# Mutating a nanobody against a MarR family regulator

The target was a MarR family transcriptional regulator from Thioalkalivibrio.

Target sequence: MPEATTQPEPLKTLPEETRLQALRLLAENPELTQRELADELGISLGATNYVLRALIDQGWVKAENFRKSHRKRAYLYLLTPAGLAEKLRVTRAFLALKQAKYRAIEQEIETLRRELREETGA

Starting nanobody, numbered sequentially rather than by an antibody scheme: QVQLQESGGGLVQAGGSLRLSCAASGNTISDYVLGWYRQAPGKEREFVAGINGSITNYADSVKGRFTISRDNAKNTVYLQMNSLKPEDTAVYYCAAYDEDTGEDYWGQGTQVTVSS

Predicted complex (target, then binder):
């Protein structure tokens, strides 16, 4: 179980890409351990614990105890319907942002091409 | 506000196919984020597939084998399950999530059993 903090951080302080990636990874495999999730996200175990607690506090992921053996416990990080909705919403928003950046880069390239033509006596 | 009723479950041999249906009443499915979840014996309910508008999402365990779709005219959500494995044996639940109210609605479930 991720340990509770005295003050959950707002999800707006998480990079939106990290939040999306965490939701995607857990949607795909609810049995990921915190260490495995940290490795996939490319962040520290402590940061991963913070991300997990934030997702759980928002109701997007539900943490459930699962007994692997009589001595060991494991956690499942289960995507809720609210978590699915958030994942799909952020996916759409992130795509729109990337498309806008792509268009801006295209315009910059066109400007440079125009400048090069003018310098060669076009 | 919405009532959901799953159907189409049953017994099927490994490698076979089934199509699950989730008929909605009381409101239109176009107002919801829709998904399928499953619960195998002794396990917790887990996400299988979701749809919102034209965007779909799948658990790794079912990618390439299962397809979620919807028919707004029939107010129905579908789960096409191909290449079924014994590990797919579970009760399958349809769920609708209202982004405006934060409420989720669940069907009663339909049993899918895949024999080896």
């Amino acid at each position: 179980m991720p340990e509770a903090t005295t003050q959950p951080e707002p999800l707006k302080t998480l990079p939106e890409e990290t939040r999306l990636q965490a939701l995607r990874l857990l949607a795909e495999n609810p049995e990921l351990t915190q260490r495995e999730l940290a490795d996939e996200l490319g962040i520290s175990l402590g940061a991963t614990n913070y991300v997990l607690r934030a997702l759980i506090d928002q109701g997007w992921v539900k943490a459930e105890n699962f007994r692997k053996s009589h001595r060991k416990r494991a956690y499942l990080y289960l995507l809720t319907p609210a978590g699915l909705a958030e994942k799909l919403r952020v996916t759409r928003a992130f795509l729109a942002l990337k498309q806008a950046k792509y268009r801006a880069i295209e315009q910059e390239i066109e400007t440079l091409r125009r400048e090069l033509r003018e310098e060669t006596g076009a | 506000q919405v009532q959901l009723q799953e159907s189409g479950g049953g017994l099927v041999q490994a490698g076979g196919s089934l199509r699950l249906s989730c008929a909605a009443s009381g409101n239109t499915i176009s107002d919801y984020v829709l998904g399928w979840y499953r619960q195998a014996p002794g396990k917790e309910r887990e996400f299988v597939a979701g749809i919102n508008g034209s965007i779909t999402n799948y658990a790794d365990s079912v990618k390439g084998r299962f397809t979620i779709s919807r028919d707004n005219a029939k107010n129905t959500v579908y789960l096409q399950m191909n290449s079924l494995k014994p590990e797919d044996t579970a009760v399958y639940y349809c769920a609708a999530y209202d982004e405006d109210t934060g409420e989720d609605y669940w069907g009663q479930g339909t049993q899918v059993t895949v024999s080896s």

However plausible they seem, the structures and binding effects described here were all computed, and none was measured.

1. The binder received aspartate in place of both Tyr97 and Gly102 in CDR3, and predicted affinity decreased. Tyr97 had rested against target Pro81, Ala82 and Ala85. The variant bound in a different pose, with its new aspartates only grazing the target's Arg71 to Ala74 stretch. A charged side chain was probably a poor substitute for a ring on that small nonpolar patch. The starting design remained the template, the best design so far and the basis for the next trial.

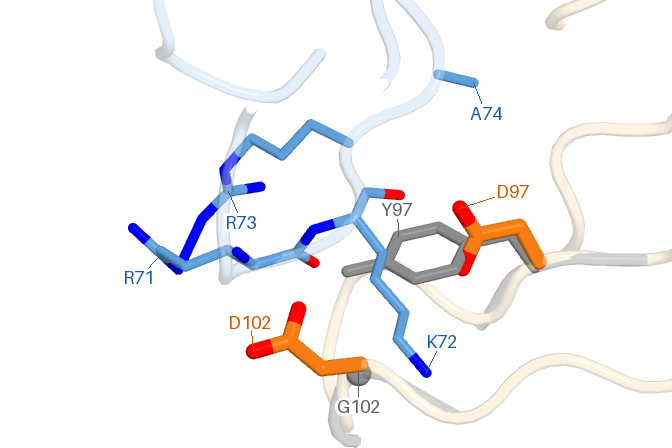
Binder Asp97 and Asp102 (orange) with target Arg71 to Ala74 (blue), and the old residues (gray) overlaid on the variant's pose. In every panel, a dashed line is a polar contact in that particular model; the discussion ignores those that don't recur across predictions.

2. Glutamine in place of Asn52, with histidine in place of Tyr97, was computed to be favorable. In CDR2, Asn52 had lain against target Leu88, whereas the longer glutamine formed a hydrogen bond with target Arg92. His97 kept a ring against target Pro81, Ala82 and Ala85. The new bond may have helped, though the two mutations were not separated. Both entered the template.

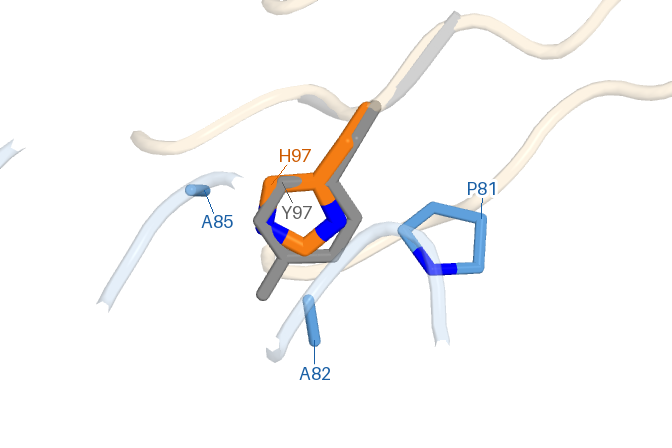
Histidine in place of binder Tyr97, with target Pro81, Ala82 and Ala85.

3. This trial put tyrosine in place of Val33 and Ile55, phenylalanine in place of Leu34 and tryptophan in place of Asp104. Predicted affinity decreased sharply. Val33 in CDR1 had contacted target Leu84 and Ala85, Ile55 target Leu88 and Arg92, and Asp104 target Pro81. No reliable pose emerged, perhaps because so many larger side chains crowded the interface.

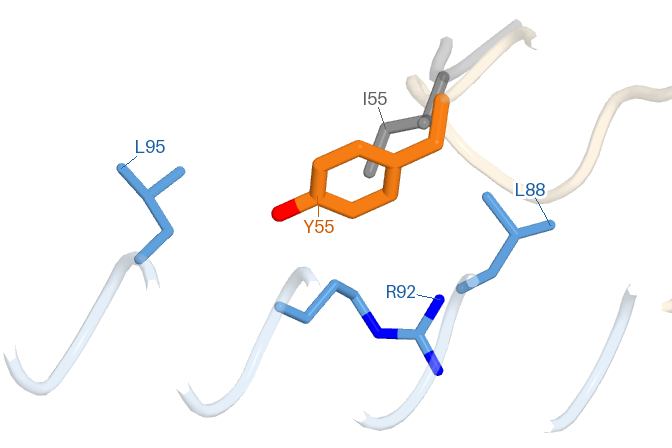
Tyrosine in place of binder Ile55, overlaid on the template's pose with target Leu88, Arg92 and Leu95.

4. Leucine in place of Tyr32, asparagine in place of Gln52 and aspartate in place of both His97 and Glu103 were together computed to be strongly unfavorable. The binder shifted: residue 52 left target Arg92 for target Gln34, Asn49 and Tyr75, while residue 97 left the nonpolar patch for target Arg73. Residues 32 and 103 made no lasting contact in either pose. As in trial 1, aspartate at 97 accompanied a displaced binder.

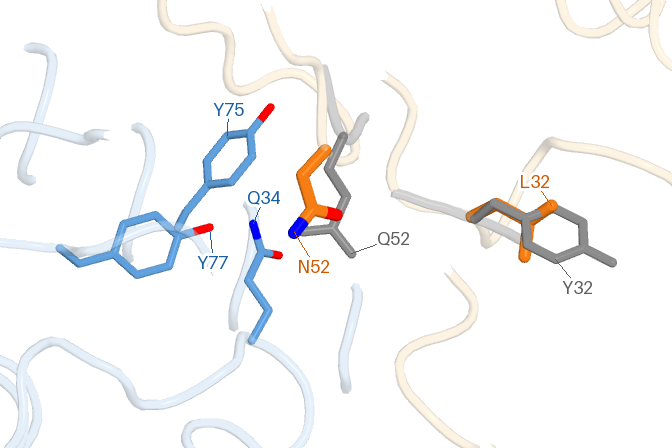
Binder mutations to Asn52 and Leu32 with target Gln34, Tyr75 and Tyr77, the template overlaid on the variant's pose.

5. With phenylalanine in place of Leu34, glutamate in place of Gln52, valine in place of Ala95 and leucine in place of Glu99, predicted affinity was essentially unchanged. Glu52 formed a salt bridge with target Arg92, and Val95 settled against target Pro81. Binder Tyr37 traded packing against target Thr80 for hydrogen bonds to the target backbone at Leu79 and Thr80, while residue 99 loosened its contact with target Ala85. Gains and losses may have cancelled, and the template was kept.

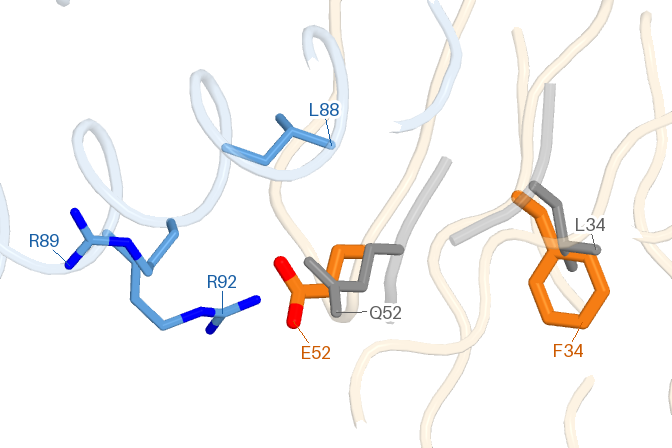
Binder mutations to Glu52 and Phe34, with target Leu88, Arg89 and Arg92.

6. Aspartate in place of Leu34 and phenylalanine in place of Tyr58 greatly decreased predicted affinity. Leu34 had only brushed target Leu84, and Tyr58 target Ala27 and Glu28, yet the variant could not be placed with confidence. Those light contacts explained little. Residue 34 usually points into a nanobody's core, so a charge there may have disturbed the fold.

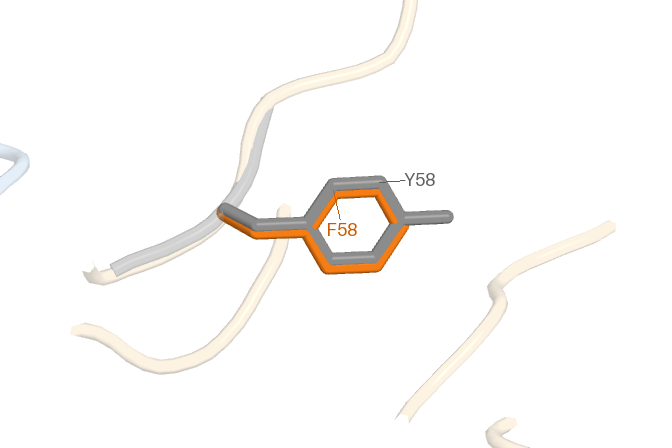
Phenylalanine in place of binder Tyr58, overlaid on the template's pose, with no target residue near enough to draw.

7. Tyrosine in place of Glu99 and leucine in place of Asp104 were computed to be highly unfavorable. These acidic CDR3 residues had lain against target Ala85 and Pro81, respectively, and the variant had no dependable pose. Greater hydrophobicity was evidently not enough, even opposite nonpolar partners.

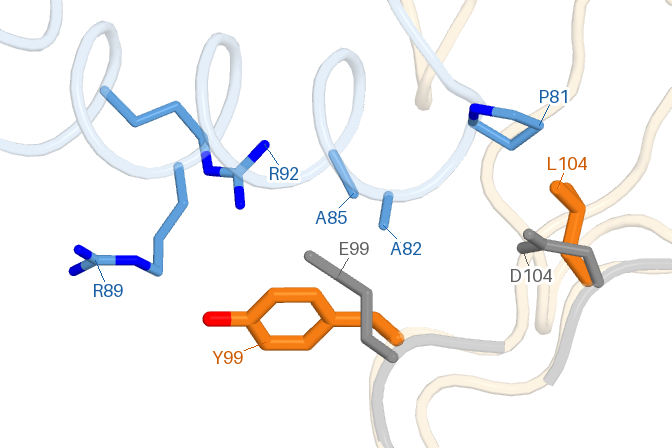
Binder mutations to Tyr99 and Leu104, overlaid on the template's pose with target Pro81, Ala85 and Arg89.

8. With valine in place of Asn57 and aspartate in place of Gly102, predicted affinity increased. Asn57 had scarcely reached target Leu84 and Lys87, but valine packed against both and against target Leu88. Asp102 made only glancing contact with target Ala82, and binder Glu99 eased away from target Ala85. Valine seemed the likelier contributor, since a branched hydrocarbon suits leucines and the aliphatic stem of a lysine. Both mutations joined the template.

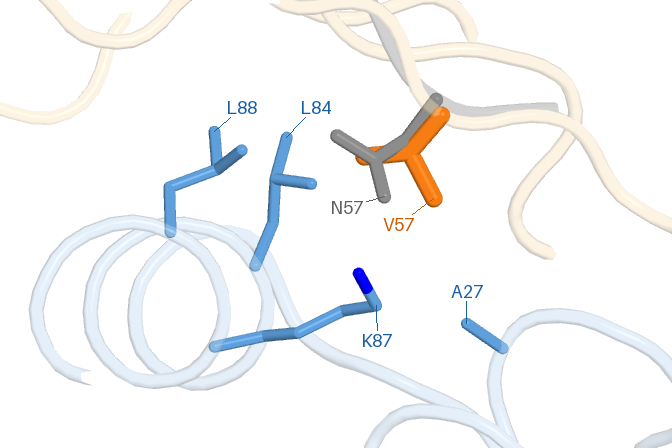
Valine in place of binder Asn57, with target Ala27, Leu84, Lys87 and Leu88.

9. The next variant carried tyrosine in place of Val33 and Glu99, aspartate in place of Gly35 and arginine in place of Ala59. It was computed to be very unfavorable, with no convincing pose. Val33 had fitted against target Leu84 and Ala85, while Gly35 had skimmed target Leu84, and Ala59 target Ala27 and Glu28. These small residues may have occupied spaces too tight for extra bulk or charge.

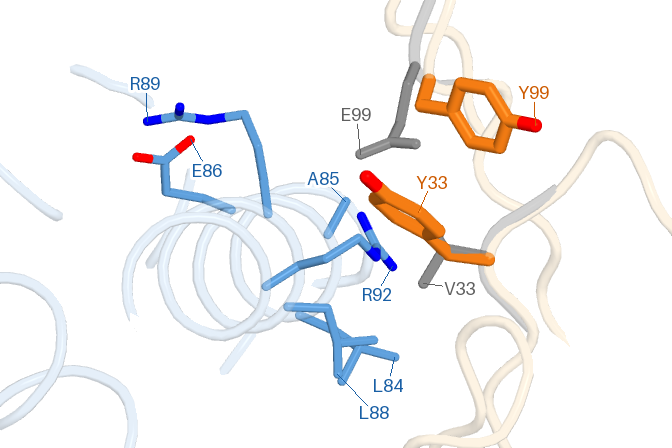
Binder mutations to Tyr33 and Tyr99, overlaid on the template's pose with target Leu84, Ala85, Leu88 and Arg89.

10. Glutamate in place of both Asp102 and Asp104 was computed to be about neutral. Residue 104 still met target Pro81, while residue 102 lost its faint contact with target Ala82. Lengthening these acids preserved their charge and added no interaction, and the template stayed as it was.

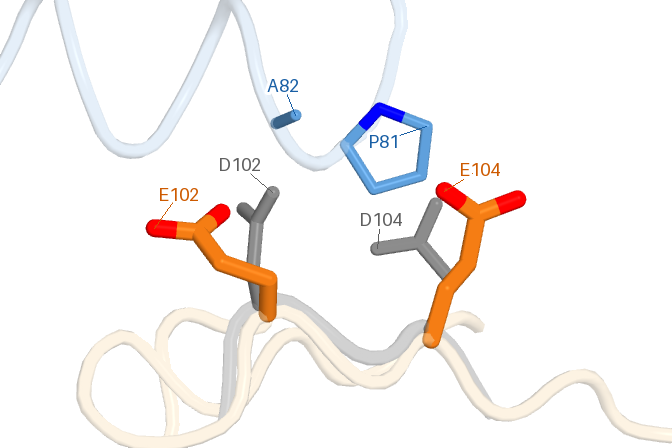
Binder mutations to Glu102 and Glu104, with target Pro81 and Ala82.

11. Threonine in place of Gln52 and arginine in place of Tyr58 decreased predicted affinity. Thr52 leaned on target Leu88 but lacked the hydrogen bond to target Arg92. Binder Ile55 lost its packing with target Leu88, although Glu99 regained target Ala85. Arg58 remained peripheral, near target Ala27 and Glu28. A looser hold by CDR2 was a plausible cause.

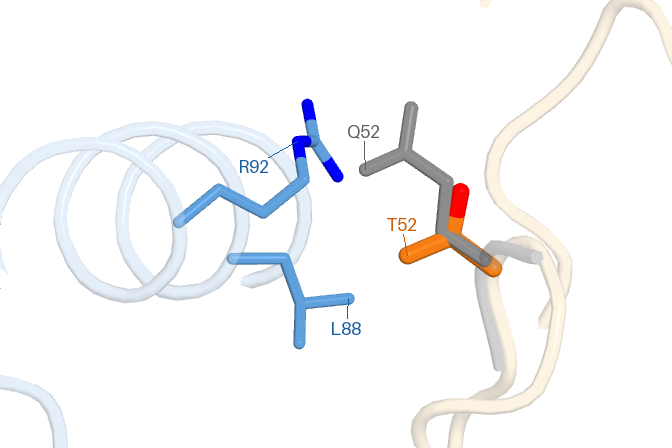
Threonine in place of binder Gln52, with target Leu88 and Arg92.

12. Arginine in place of both Leu34 and Tyr58 was computed to be unfavorable. The two positions kept their marginal contacts with target Leu84 and Glu28, respectively. Binder Val33 gained target Leu88, Glu99 gained target Ala85, and Tyr37 exchanged packing against target Thr80 for a hydrogen bond to its backbone. The contacts did not explain the loss, but Arg58 was shared with trial 11 and may have contributed to both results.

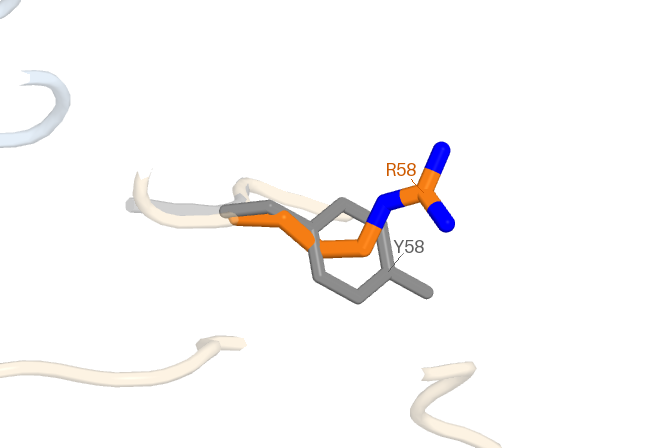
Arginine in place of binder Tyr58, with no target residue near enough to draw.

13. Isoleucine went in place of Leu34 and Val57, serine in place of Gly50 and tryptophan in place of His97, and predicted affinity decreased steeply. The binder adopted another pose. Ser50 hydrogen-bonded to target Tyr75, Ile57 lay against target Ala63 to Asn65 and Tyr75, and Trp97 against target Lys72 to Ala74. Larger residues at 50, 57 and 97 may no longer have fitted along the target helix bearing Pro81 and Leu84.

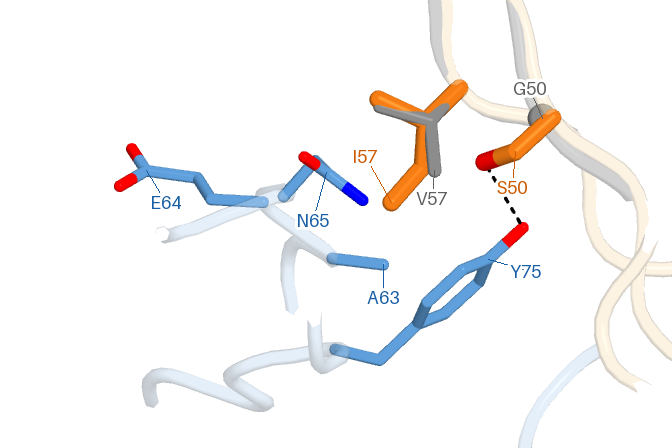
Binder mutations to Ile57 and Ser50 with target Ala63, Glu64, Asn65 and Tyr75, the template overlaid on the variant's pose.

14. Leucine in place of both Gly50 and Ala59 was computed to be strongly unfavorable. Gly50 had just reached target Leu84, and Ala59 target Ala27 and Glu28, but the variant yielded no trustworthy pose. Together with trials 9 and 13, this suggested that light contact at these positions did not mean there was room to fill.

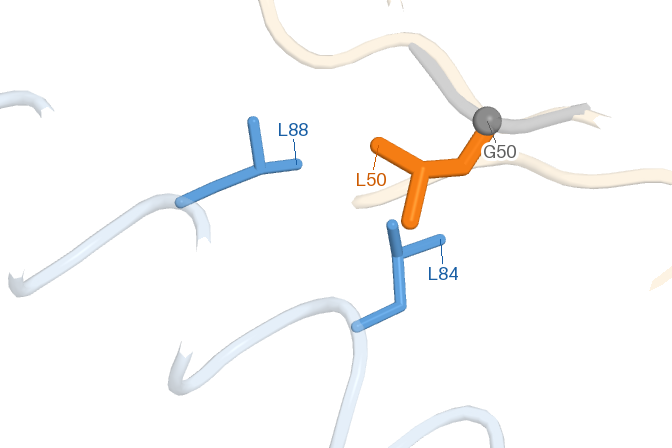
Leucine in place of binder Gly50, overlaid on the template's pose with target Leu84 and Leu88.

15. This trial put proline in place of Leu34, aspartate in place of Ser54, leucine in place of Ile55 and serine in place of Asp104. Predicted affinity increased. Ile55 had packed only against target Leu88, whereas Leu55 also covered target Thr91 and Arg92, perhaps because its branch lies farther from the backbone. Asp54 brought a complementary charge into slight contact with target Arg92. Pro34 still grazed target Leu84, and Ser104 retained target Pro81. Binder Ala95 and Glu99 gained packing against target Pro81 and Ala85, respectively. No mutation could be credited alone, and all four passed into the template.

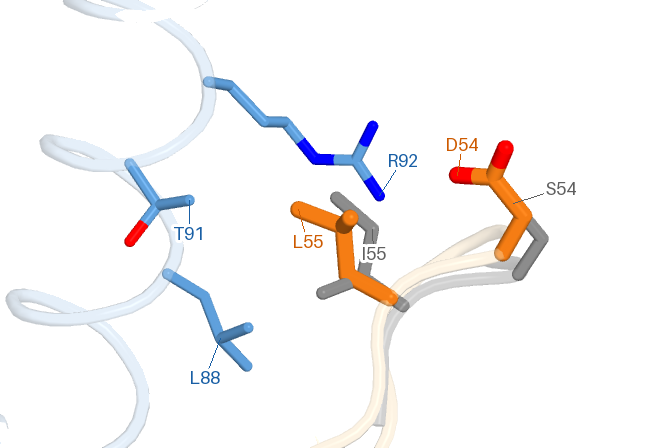
Binder mutations to Leu55 and Asp54, with target Leu88, Thr91 and Arg92.

16. Tyrosine in place of Gly53, glutamate in place of Val57, methionine in place of Tyr58 and isoleucine in place of Glu99 produced a large decrease in predicted affinity. No pose was well supported. Gly53 and Tyr58 had been peripheral, and Glu99 had met target Ala85. Val57 had nestled among target Leu84, Lys87 and Leu88, so burying a carboxylate beside the leucines was one plausible cost.

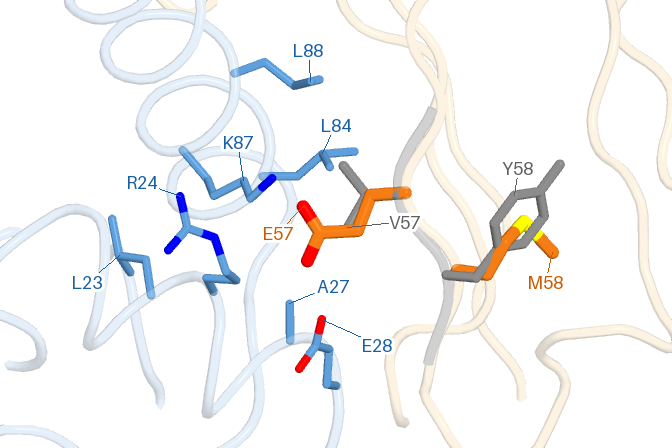
Binder mutations to Glu57 and Met58, overlaid on the template's pose with target Ala27, Glu28, Leu84, Lys87 and Leu88.

17. A variant with leucine in place of Tyr32, isoleucine in place of Leu55 and aspartate in place of both His97 and Ser104 was computed to be highly unfavorable. Residues 55, 97 and 104 all left the target's Pro81 to Arg92 helix. Ile55 moved to target Leu52, Arg53 and Ile56, while Asp97 and Asp104 formed salt bridges with target Arg67 and Arg73, respectively. Earlier templates had accommodated Ile55 and Asp104, and residue 32 stayed clear of the target, leaving Asp97 as the main suspect.

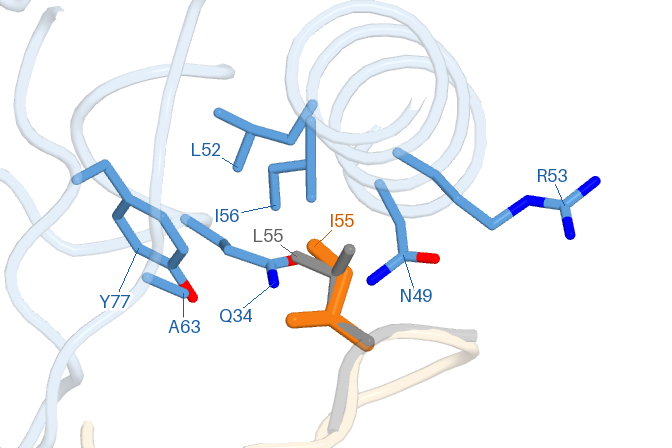
Isoleucine in place of binder Leu55 with target Leu52, Arg53 and Ile56, the template overlaid on the variant's pose.

18. With valine in place of Ile51, glutamine in place of Leu55, histidine in place of Tyr58 and threonine in place of Ser104, predicted affinity decreased. Gln55 kept target Leu88 but lost target Thr91 and Arg92. Thr104 still met target Pro81, although binder Ala95 no longer packed there, and residues 51 and 58 stayed marginal. Reduced packing probably contributed, and the template was retained.

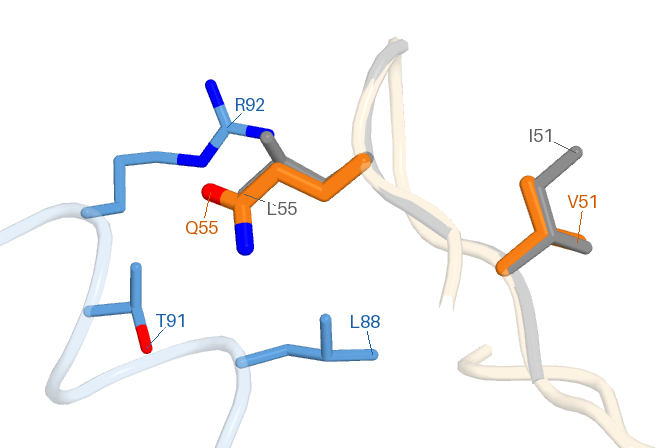
Binder mutations to Gln55 and Val51, with target Leu88, Thr91 and Arg92.

The best design was the template from trial 15, whose predicted affinity was far above that of the start and whose interface was modelled with confidence. It carried the mutations to Pro34, Gln52, Asp54, Leu55, Val57, His97, Asp102 and Ser104.

Final sequence: QVQLQESGGGLVQAGGSLRLSCAASGNTISDYVPGWYRQAPGKEREFVAGIQGDLTVYADSVKGRFTISRDNAKNTVYLQMNSLKPEDTAVYYCAAHDEDTDESYWGQGTQVTVSS

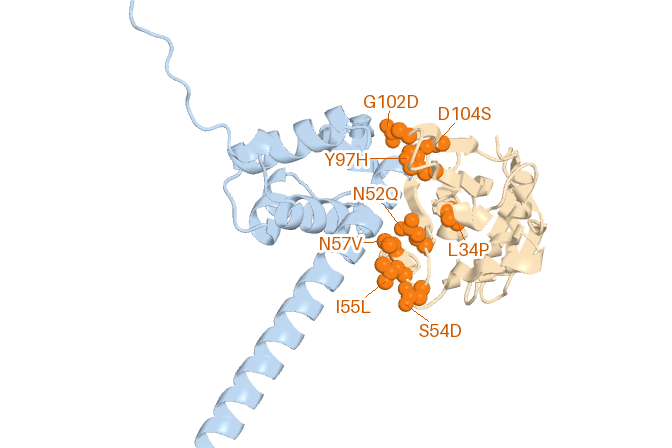
The final complex, with the target pale blue, the binder pale orange and side chains that differ from the start as orange spheres.

The predictions favored a binder that covered the target helix from Pro81 to Arg92. At one end, they favored a ring such as histidine at binder position 97, against target Pro81, Ala82 and Ala85, with binder Tyr37, Ala95, Trp106 and a polar residue at 104 also surrounding that proline. Farther along, they favored aliphatic side chains of modest size, binder Val33, Val57 and Leu55, over target Leu84 and Leu88. Position 52 suited a long polar residue able to engage target Arg92, which the final Gln52 did through a backbone hydrogen bond. The unmutated framework completed the interface, with Phe47 against target Ala27, Leu79 and Leu84, Glu44 against target Glu64 and Leu78, and Asp60 and Lys63 holding target Glu28 by a backbone hydrogen bond and a salt bridge, respectively.

The predictions disfavored binders with aspartate at 97, which always came with a changed pose, and those with added bulk at 33, 50 or 59, a charge at 34 or 57, or a replacement for Tyr58. Because every trial combined mutations, these preferences remained inferences about individual positions.